# Shaping a nanobody against a sequestosome-1-like protein

The target is sequestosome-1-like isoform X2, from Syngnathinae: MVARRISLKMVVKAYLLAEDEAVKEIHKFPFVCEEEWDAPTTVYELRQTISMRFFDEEDTAFEMFYRDGEGNLVAISSYEDLMMGVACMKDDLFLVDIKGTVIEDHF

The starting binder is a 117-residue nanobody (VHH): EVQLVESGGGLVQTGGSLRLSCTASGSISSFFIIGWYRQVPGTQYELVAGIFSSGFINYEDSVKGRFTISRDNAKNTLYLQMNSLKPEDTGMYYCAGILKATAESSWGQGTQVTVSS

A model of the two together, with the target as the first chain:
């Protein structure tokens, strides 16, 4: 019997924010949010996609947030956090704010 | 735990209509998302239409314009109005959602929809 698993297709629009919350960069990409099973988490997959799109490298340091109904930045670190953010979506567009770590040049 | 019970399935000719109902034992607001999934036995479950707690609605491309999902929160009931039915719409239709309390899915028993040519 095929296991029953909910999956959701969406478009992620991610905004890289400066410290003053000004938007530095925007990327928009399709994403499939799958119910967690016994495989790598959907949050990890989202992180890697964002990491590659903004920083052209896997496993970079940054924080992900969604905005709640009052406009507050709410962290996305768990599947439950992600699902709370998905519940705030407009249409099929999932809005994610990113606060990245400054990458220092080492000479 | 929130139980989901579907009804409204049946046999209909191509071009016909059916309305599915899904009654929850608790509040529909107990779900991040709740919707309709369908399966032809031996295949994967396919999202048909889902409604998020925010009210946002997502449809599978093949049903857009023909199917309408709706909810009545006072009756804890989810509906799927299916118009212009095609033989390809034949399958077992399940009401399912992701519970806020556990982040786990809850599934109904299914209701059969058969569309004859």
């Amino acid at each position: 019997m095929v296991a029953r698993r909910i999956s959701l297709k969406m478009v992620v629009k991610a905004y890289l924010l400066a410290e003053d919350e000004a938007v530095k960069e925007i990327h928009k990409f399709p994403f499939v949010c799958e119910e967690e099973w016994d495989a790598p988490t959907t949050v990890y997959e989202l992180r890697q996609t964002i990491s590659m799109r903004f920083f052209d490298e896997e496993d970079t340091a940054f924080e992900m947030f969604y905005r709640d109904g009052e406009g507050n930045l709410v962290a996305i670190s768990s599947y439950e956090d992600l699902m709370m953010g998905v519940a705030c979506m407009k249409d099929d567009l999932f809005l994610v704010d990113i606060k990245g770590t400054v990458i220092e040049d080492h000479f | 735990e929130v139980q989901l019970v579907e009804s409204g399935g049946g046999l209909v000719q191509t071009g016909g209509s059916l309305r599915l109902s899904c009654t929850a034992s608790g509040s529909i607001s107990s779900f991040f998302i709740i919707g309709w999934y369908r399966q032809v036995p031996g295949t994967q479950y396919e999202l048909v239409a889902g409604i998020f707690s925010s009210g946002f609605i997502n449809y599978e491309d093949s049903v857009k314009g023909r199917f309408t999902i709706s909810r009545d929160n006072a009756k804890n009931t989810l509906y799927l109005q299916m118009n212009s039915l095609k033989p390809e719409d034949t399958g077992m239709y399940y009401c399912a959602g992701i519970l806020k309390a556990t982040a786990e899915s809850s599934w109904g028993q299914g209701t059969q929809v058969t569309v004859s040519s």

The site combines hydrophobic side chains with charged loops. The nanobody's CDR1 loop rests on target L8 and on M83 and M84 of a target helix. CDR2 meets target L8, V86, M89, D91 and D92, while CDR3 covers target I6, E35, Y79 and M83. The framework leans on target R4 and I6.

All structures and outcomes here are computed rather than measured. Each step makes replacements in the best design so far, called the parent. Numbering runs sequentially along each chain, with no antibody scheme, and residues belong to the binder unless marked as the target's.

## Step 1: What does F52W+N58G+S105P do?

Prediction: Computed binding goes down, and the starting design remains the parent. There, F52 lies against target L8, V86 and M89, N58 grazes target K9, and S105 hydrogen-bonds to target E35. Proline lacks serine's hydroxyl and backbone NH, which may matter, but the variant has no reliable pose and no single replacement can be blamed.

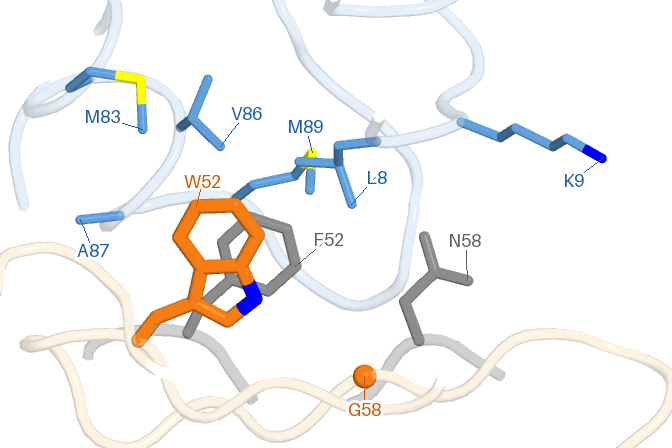
F52W and N58G near target L8, K9, V86 and M89, with old side chains gray, new ones orange and target residues blue. The close-ups each come from a single predicted structure, whose polar contacts are dashed; the text counts only contacts that most of the models share.

## Step 2: How does F32I fare?

Prediction: This is expected to be a stronger binder, and it becomes the parent. Phenylalanine touches target M83 and M84, whereas isoleucine sits against target M83, V86 and A87. The smaller, branched side chain probably fits the helix better. Contacts also appear elsewhere, with target A3, I6 and E80.

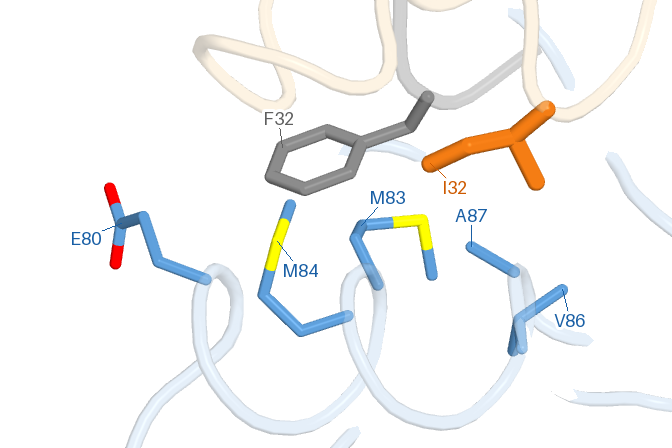
F32I beside target M83, M84, V86 and A87.

## Step 3: What happens with N58R?

Prediction: The variant is far more likely to bind, by the model, and N58R is kept. Asparagine only brushes target K9. Arginine hydrogen-bonds to that residue's backbone and forms a salt bridge with target D92, so its length and positive charge seem well suited here. Nearby, S54 gains hydrogen bonds to the backbone of target A87 and M89, although some contacts near the target's N-terminus disappear.

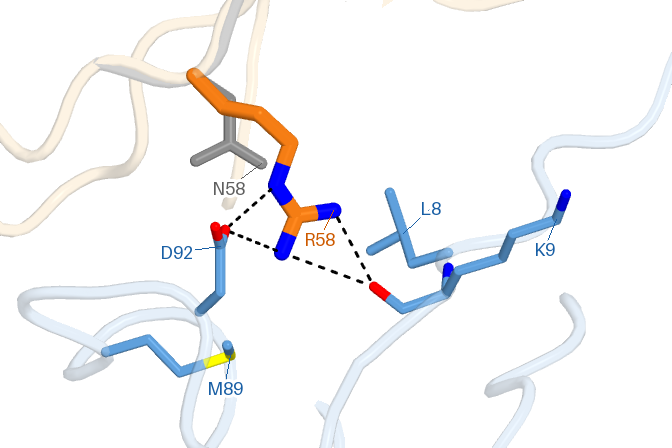
N58R near target K9 and D92, with the old binder laid onto the new pose.

## Step 4: What comes of I32L+E104D+S105R?

Prediction: Computed binding goes down sharply, and the parent stays. The model cannot place this variant with confidence. Disturbing I32's fit on the target helix or S105's hydrogen bonds to target E35 could be responsible, but the replacements are not tested separately.

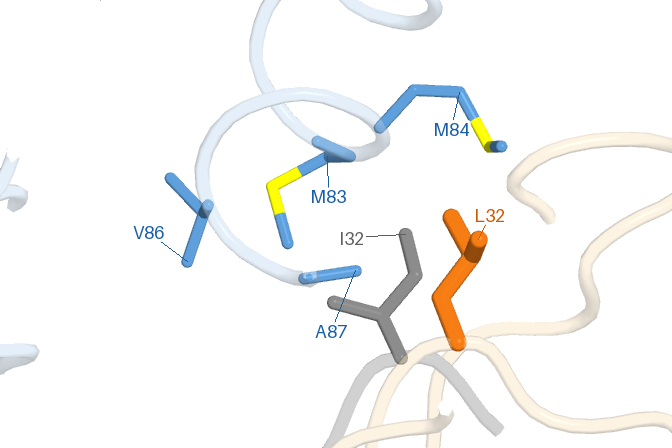
I32L beside target M83, M84, V86 and A87.

## Step 5: What does E104R change?

Prediction: Predicted affinity rises, and E104R carries forward. Glutamate makes only a glancing contact with target E35, another acid. Arginine hydrogen-bonds to the backbone of target E36, lies against target E36 and Y79, and forms a salt bridge with target E80. A long, positive side chain plausibly suits this acidic neighborhood.

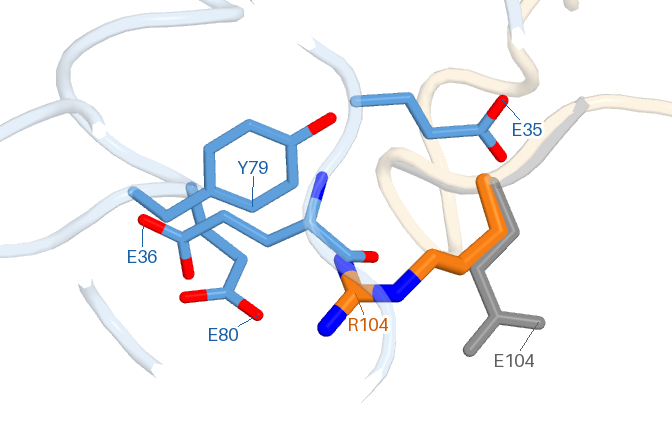
E104R among target E35, E36, Y79 and E80.

## Step 6: What is the effect of S54F?

Prediction: Modelled binding is weaker, so serine stays. Phenylalanine touches target C88 and K90 but gives up serine's hydrogen bonds to the backbone of target A87 and M89. F52 and F56 also lose contact with target M89, suggesting that the ring pushes CDR2 out of place.

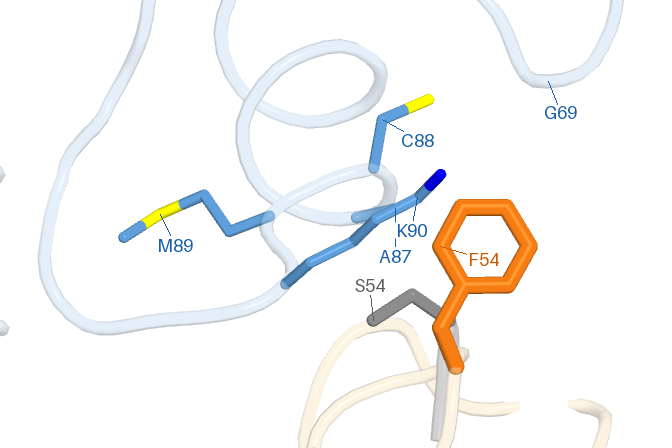
S54F near target A87, C88, M89 and K90.

## Step 7: How does F56Y compare?

Prediction: Computed binding is about the same, and the parent is retained. Tyrosine keeps the ring's contacts with target M89, K90 and D91, and hydrogen-bonds to target D92 where phenylalanine simply rests on it. The new bonds may only repay the cost of displacing water.

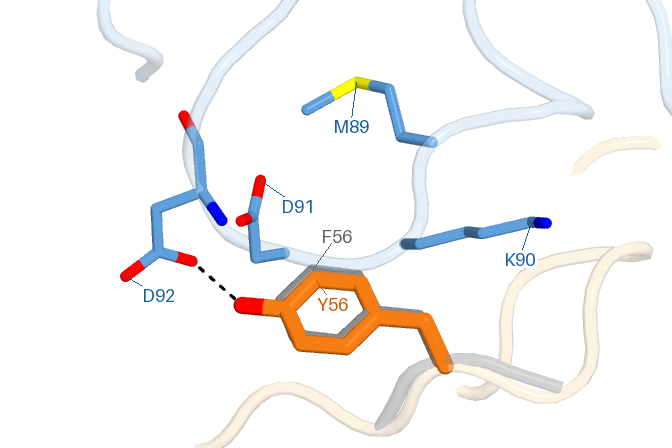
F56Y against target M89, K90, D91 and D92.

## Step 8: What about S54T?

Prediction: Expected affinity holds roughly level, so S54 remains. Threonine preserves the hydrogen bond to target M89's backbone. It loses the backbone bond to target A87, but neighboring S53 picks one up, which may compensate.

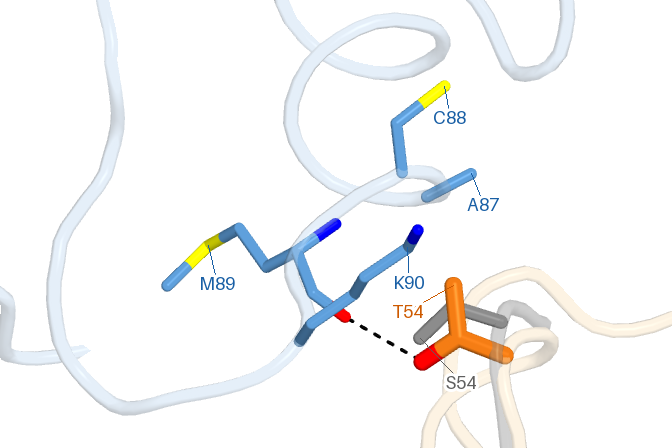
S54T beside target A87, C88, M89 and K90.

## Step 9: Where does I32M+S54W+F56N lead?

Prediction: The design is less likely to bind, by the model, and is dropped. Methionine loses target V86. Tryptophan reaches target G69 and E70 but lacks serine's hydrogen bonds. Asparagine trades the ring's packing along target M89 to D92 for a hydrogen bond to target C88's backbone. R58's salt bridge also goes, leaving several possible causes.

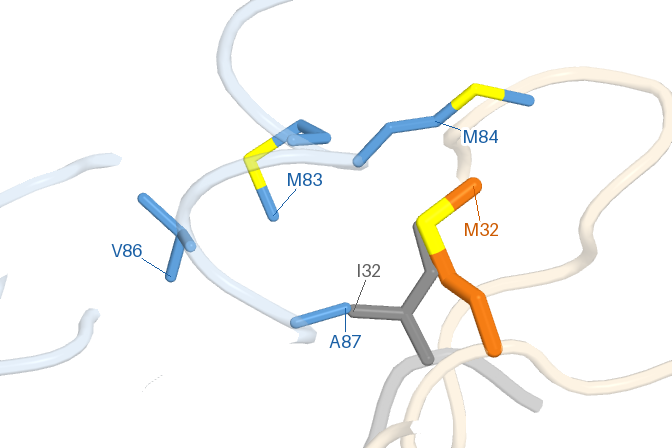
I32M near target M83, M84, V86 and A87.

## Step 10: What does A103L do?

Prediction: There is little change in computed binding, and alanine stays. Leucine touches the same target residues, Y79, E80 and M83, without alanine's backbone hydrogen bond to target Y79. R104 gains contacts with target W37 while losing target Y79 and the salt bridge to target E80, apparently an even trade.

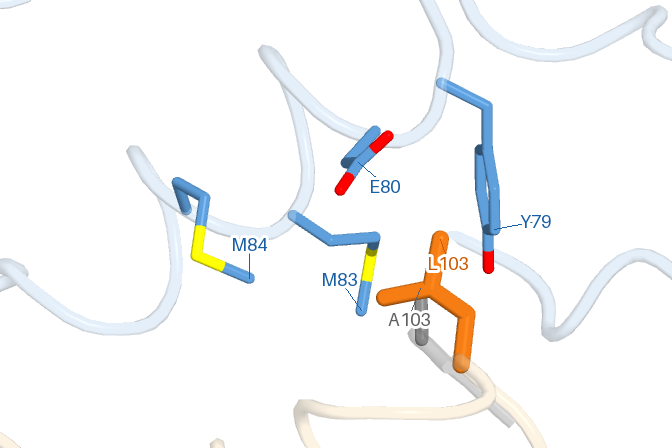
A103L beside target Y79, E80 and M83.

## Step 11: How does I33L+I98V+A103S fare?

Prediction: The variant is about as likely to bind, by the model, and is not adopted. L33 still meets target L8, V98 still meets target I6 and M83, and S103 retains alanine's contacts. These modest swaps seem to do the same jobs as the originals.

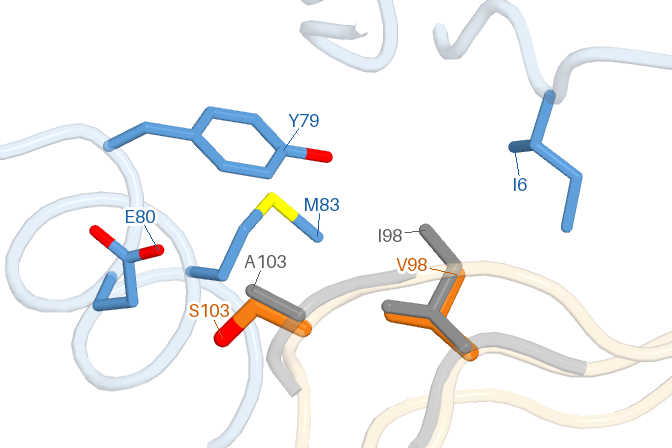
A103S and I98V with target I6, Y79, E80 and M83.

## Step 12: What happens with F56W?

Prediction: Predicted affinity falls, so F56 is retained. Tryptophan keeps target K90, D91 and D92 but loses target M89, which both phenylalanine and tyrosine reach. The larger ring may sit less comfortably on this loop.

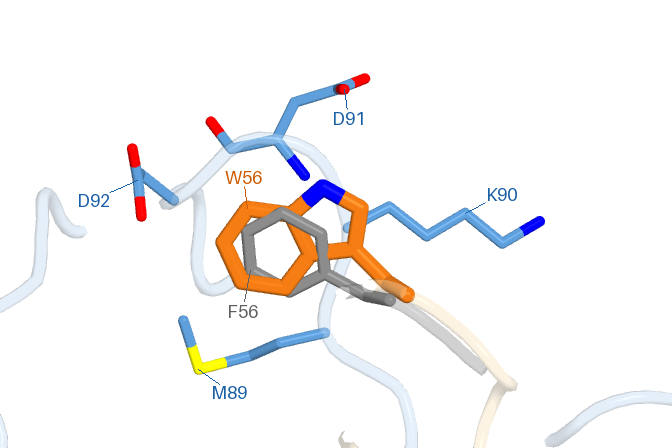
F56W against target M89, K90, D91 and D92.

## Step 13: What comes of S53G+R58K+A103L?

Prediction: Computed binding is essentially unchanged, and the parent stands. Glycine exchanges packing on target A87 for a backbone hydrogen bond to it. Lysine keeps the salt bridge to target D92 but not the bond to target K9, and L103 behaves as in step 10. Positive charge may be the main need at 58, though opposing effects could be cancelling.

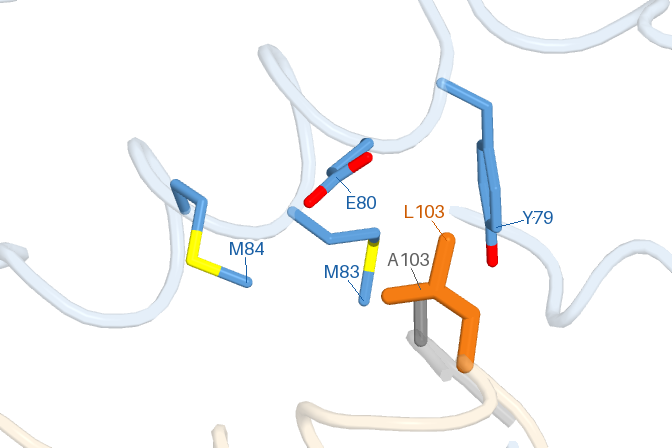
A103L near target Y79, E80, M83 and M84.

## Step 14: How does I33V compare?

Prediction: Modelled affinity stays about level, and I33 remains. The shorter valine scarcely reaches target L8, which suggests that isoleucine's closer contact contributes little.

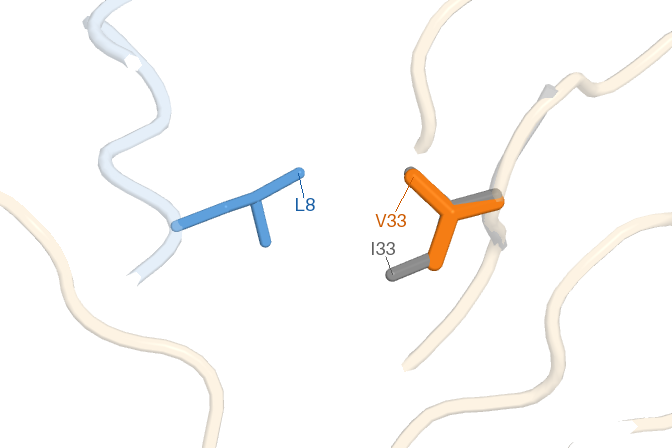
I33V beside target L8.

## Step 15: What is the effect of S105D?

Prediction: This is expected to be a weaker binder and is set aside. Aspartate stays against target I6 and bonds to its backbone, but serine's hydrogen bonds to target E35 vanish, plausibly because the acids repel. A103's backbone bond to target Y79 is lost too.

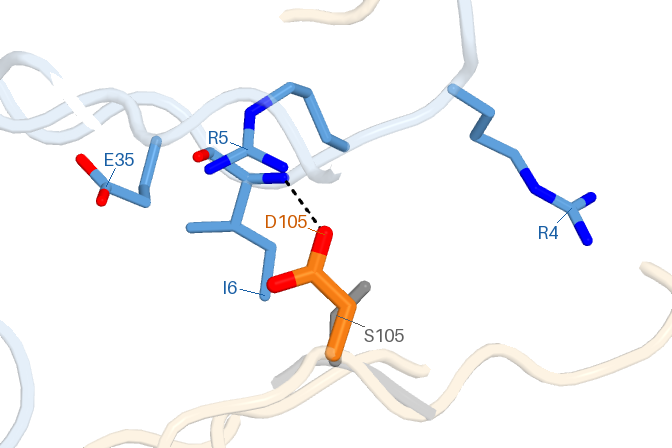
S105D among target R4, R5, I6 and E35.

## Step 16: What does R58Y change?

Prediction: Computed binding goes down, so arginine stays. Tyrosine finds no lasting contact with the target. Losing the salt bridge to target D92 and the hydrogen bond to target K9 is the likely cost.

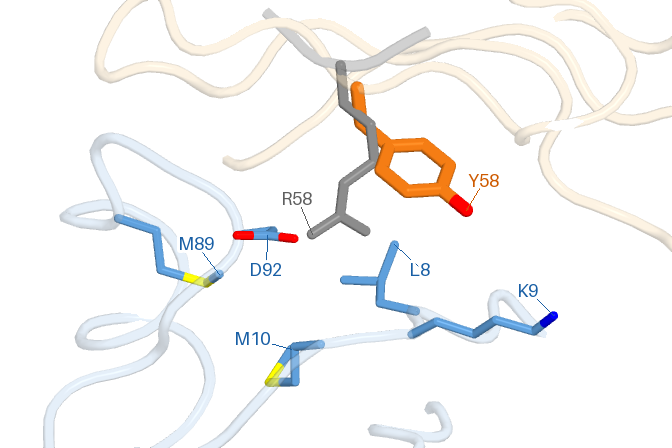
R58Y near target K9, M10 and D92.

## Step 17: Where does S29L+S53G+K100M lead?

Prediction: Predicted binding is stronger, and all three replacements enter the parent. Methionine settles against target M84, which lysine only skims, while I32 lets go of target M84 and I98 of target M83. G53 again bonds backbone to backbone with target A87. Position 29 has no persistent target contact before or after. The new hydrophobic contact and backbone bond may both help, but neither is isolated, and S53G also appears in step 13's neutral combination.

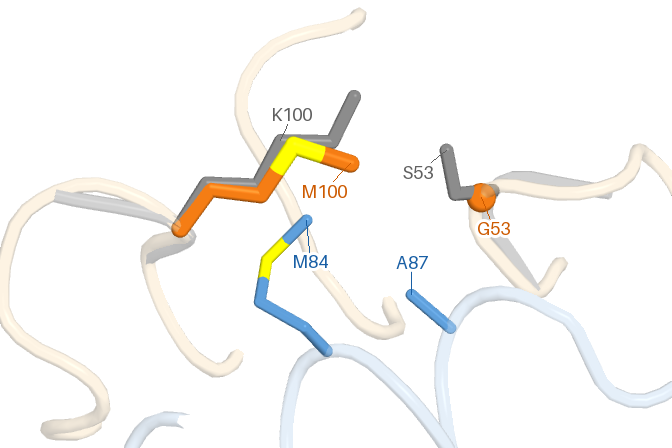
S53G and K100M with target M84 and A87.

## Step 18: How does F56K+I98L+S105H fare?

Prediction: Expected affinity falls steeply, and the parent is kept. The replacements alter the ring lying along target M89 to D92, the packing on target I6 and the serine bonded to target E35. With no trustworthy pose for the variant, the contacts cannot show which matters most.

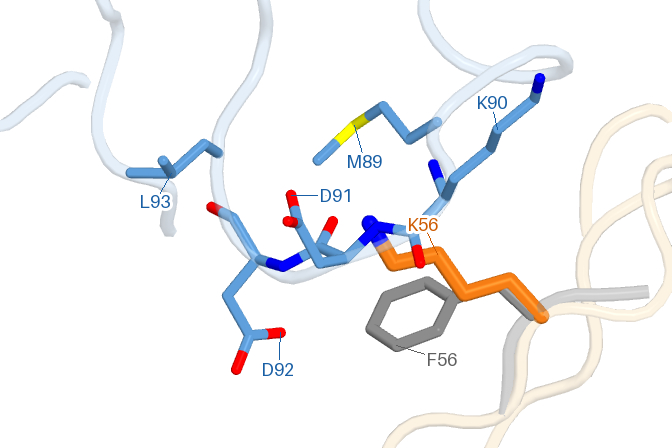
F56K near target M89, K90, D91 and D92, with the variant laid onto the parent's pose.

## Step 19: What does R58N do?

Prediction: Computed binding goes down, and R58 stays. The original asparagine makes no stable contact, giving up target K9 and D92. This reversal supports the reading of step 3, that reach and positive charge matter here.

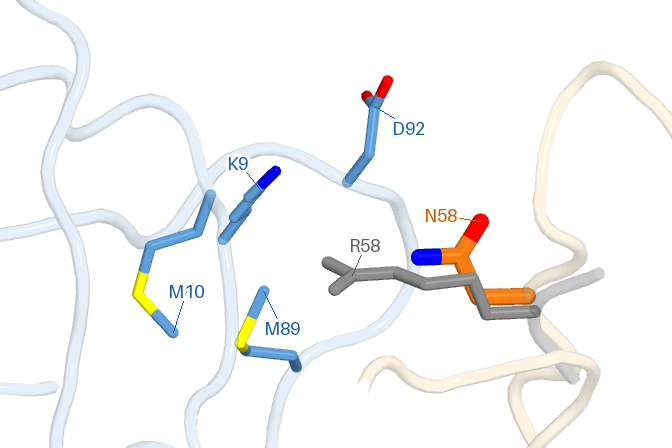
R58N near target K9, M10, M89 and D92.

## The resulting design

The best design is the parent from step 17, carrying S29L+F32I+S53G+N58R+K100M+E104R. Its predicted binding is far stronger than the starting design's, and its interface is modelled with confidence.

Its sequence: EVQLVESGGGLVQTGGSLRLSCTASGSILSFIIIGWYRQVPGTQYELVAGIFGSGFIRYEDSVKGRFTISRDNAKNTLYLQMNSLKPEDTGMYYCAGILMATARSSWGQGTQVTVSS

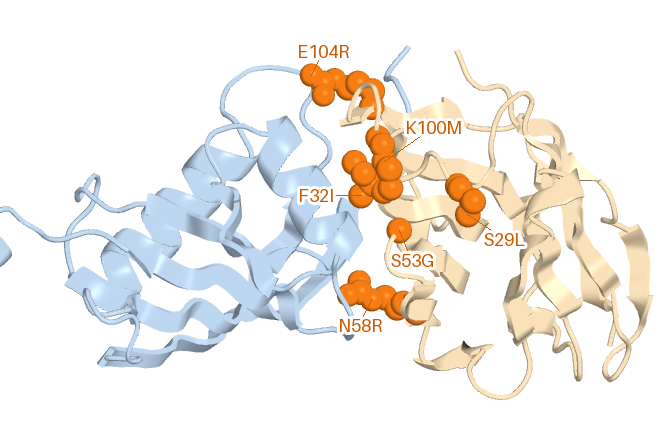
The whole final complex, with the target pale blue, the binder pale orange and side chains that differ from the start as orange spheres.

## What this target wants

The predictions favor long, positive side chains facing the target's acidic patches. Arginine at 58, paired with target D92, gives the largest gain, and lysine is tolerated there in one combination. Arginine also suits 104, near target E36 and Y79, although its salt bridge to target E80 appears dispensable.

Along the target helix they favor isoleucine at 32 and, as part of a group, methionine at 100 and glycine at 53. The target loop that follows prefers serine or threonine at 54 and phenylalanine or tyrosine at 56. Positions 33 and 103 accept modest changes. F52 supplies packing on target V86 and M89, while Y37, Y45, I98 and W107 cover the patch around target R4 and I6.

The predictions argue against large aromatics at 54, tryptophan at 56 and uncharged residues at 58. They also favor keeping S105 bonded to target E35: every variant that changes it has weaker predicted binding, though only aspartate is tested alone.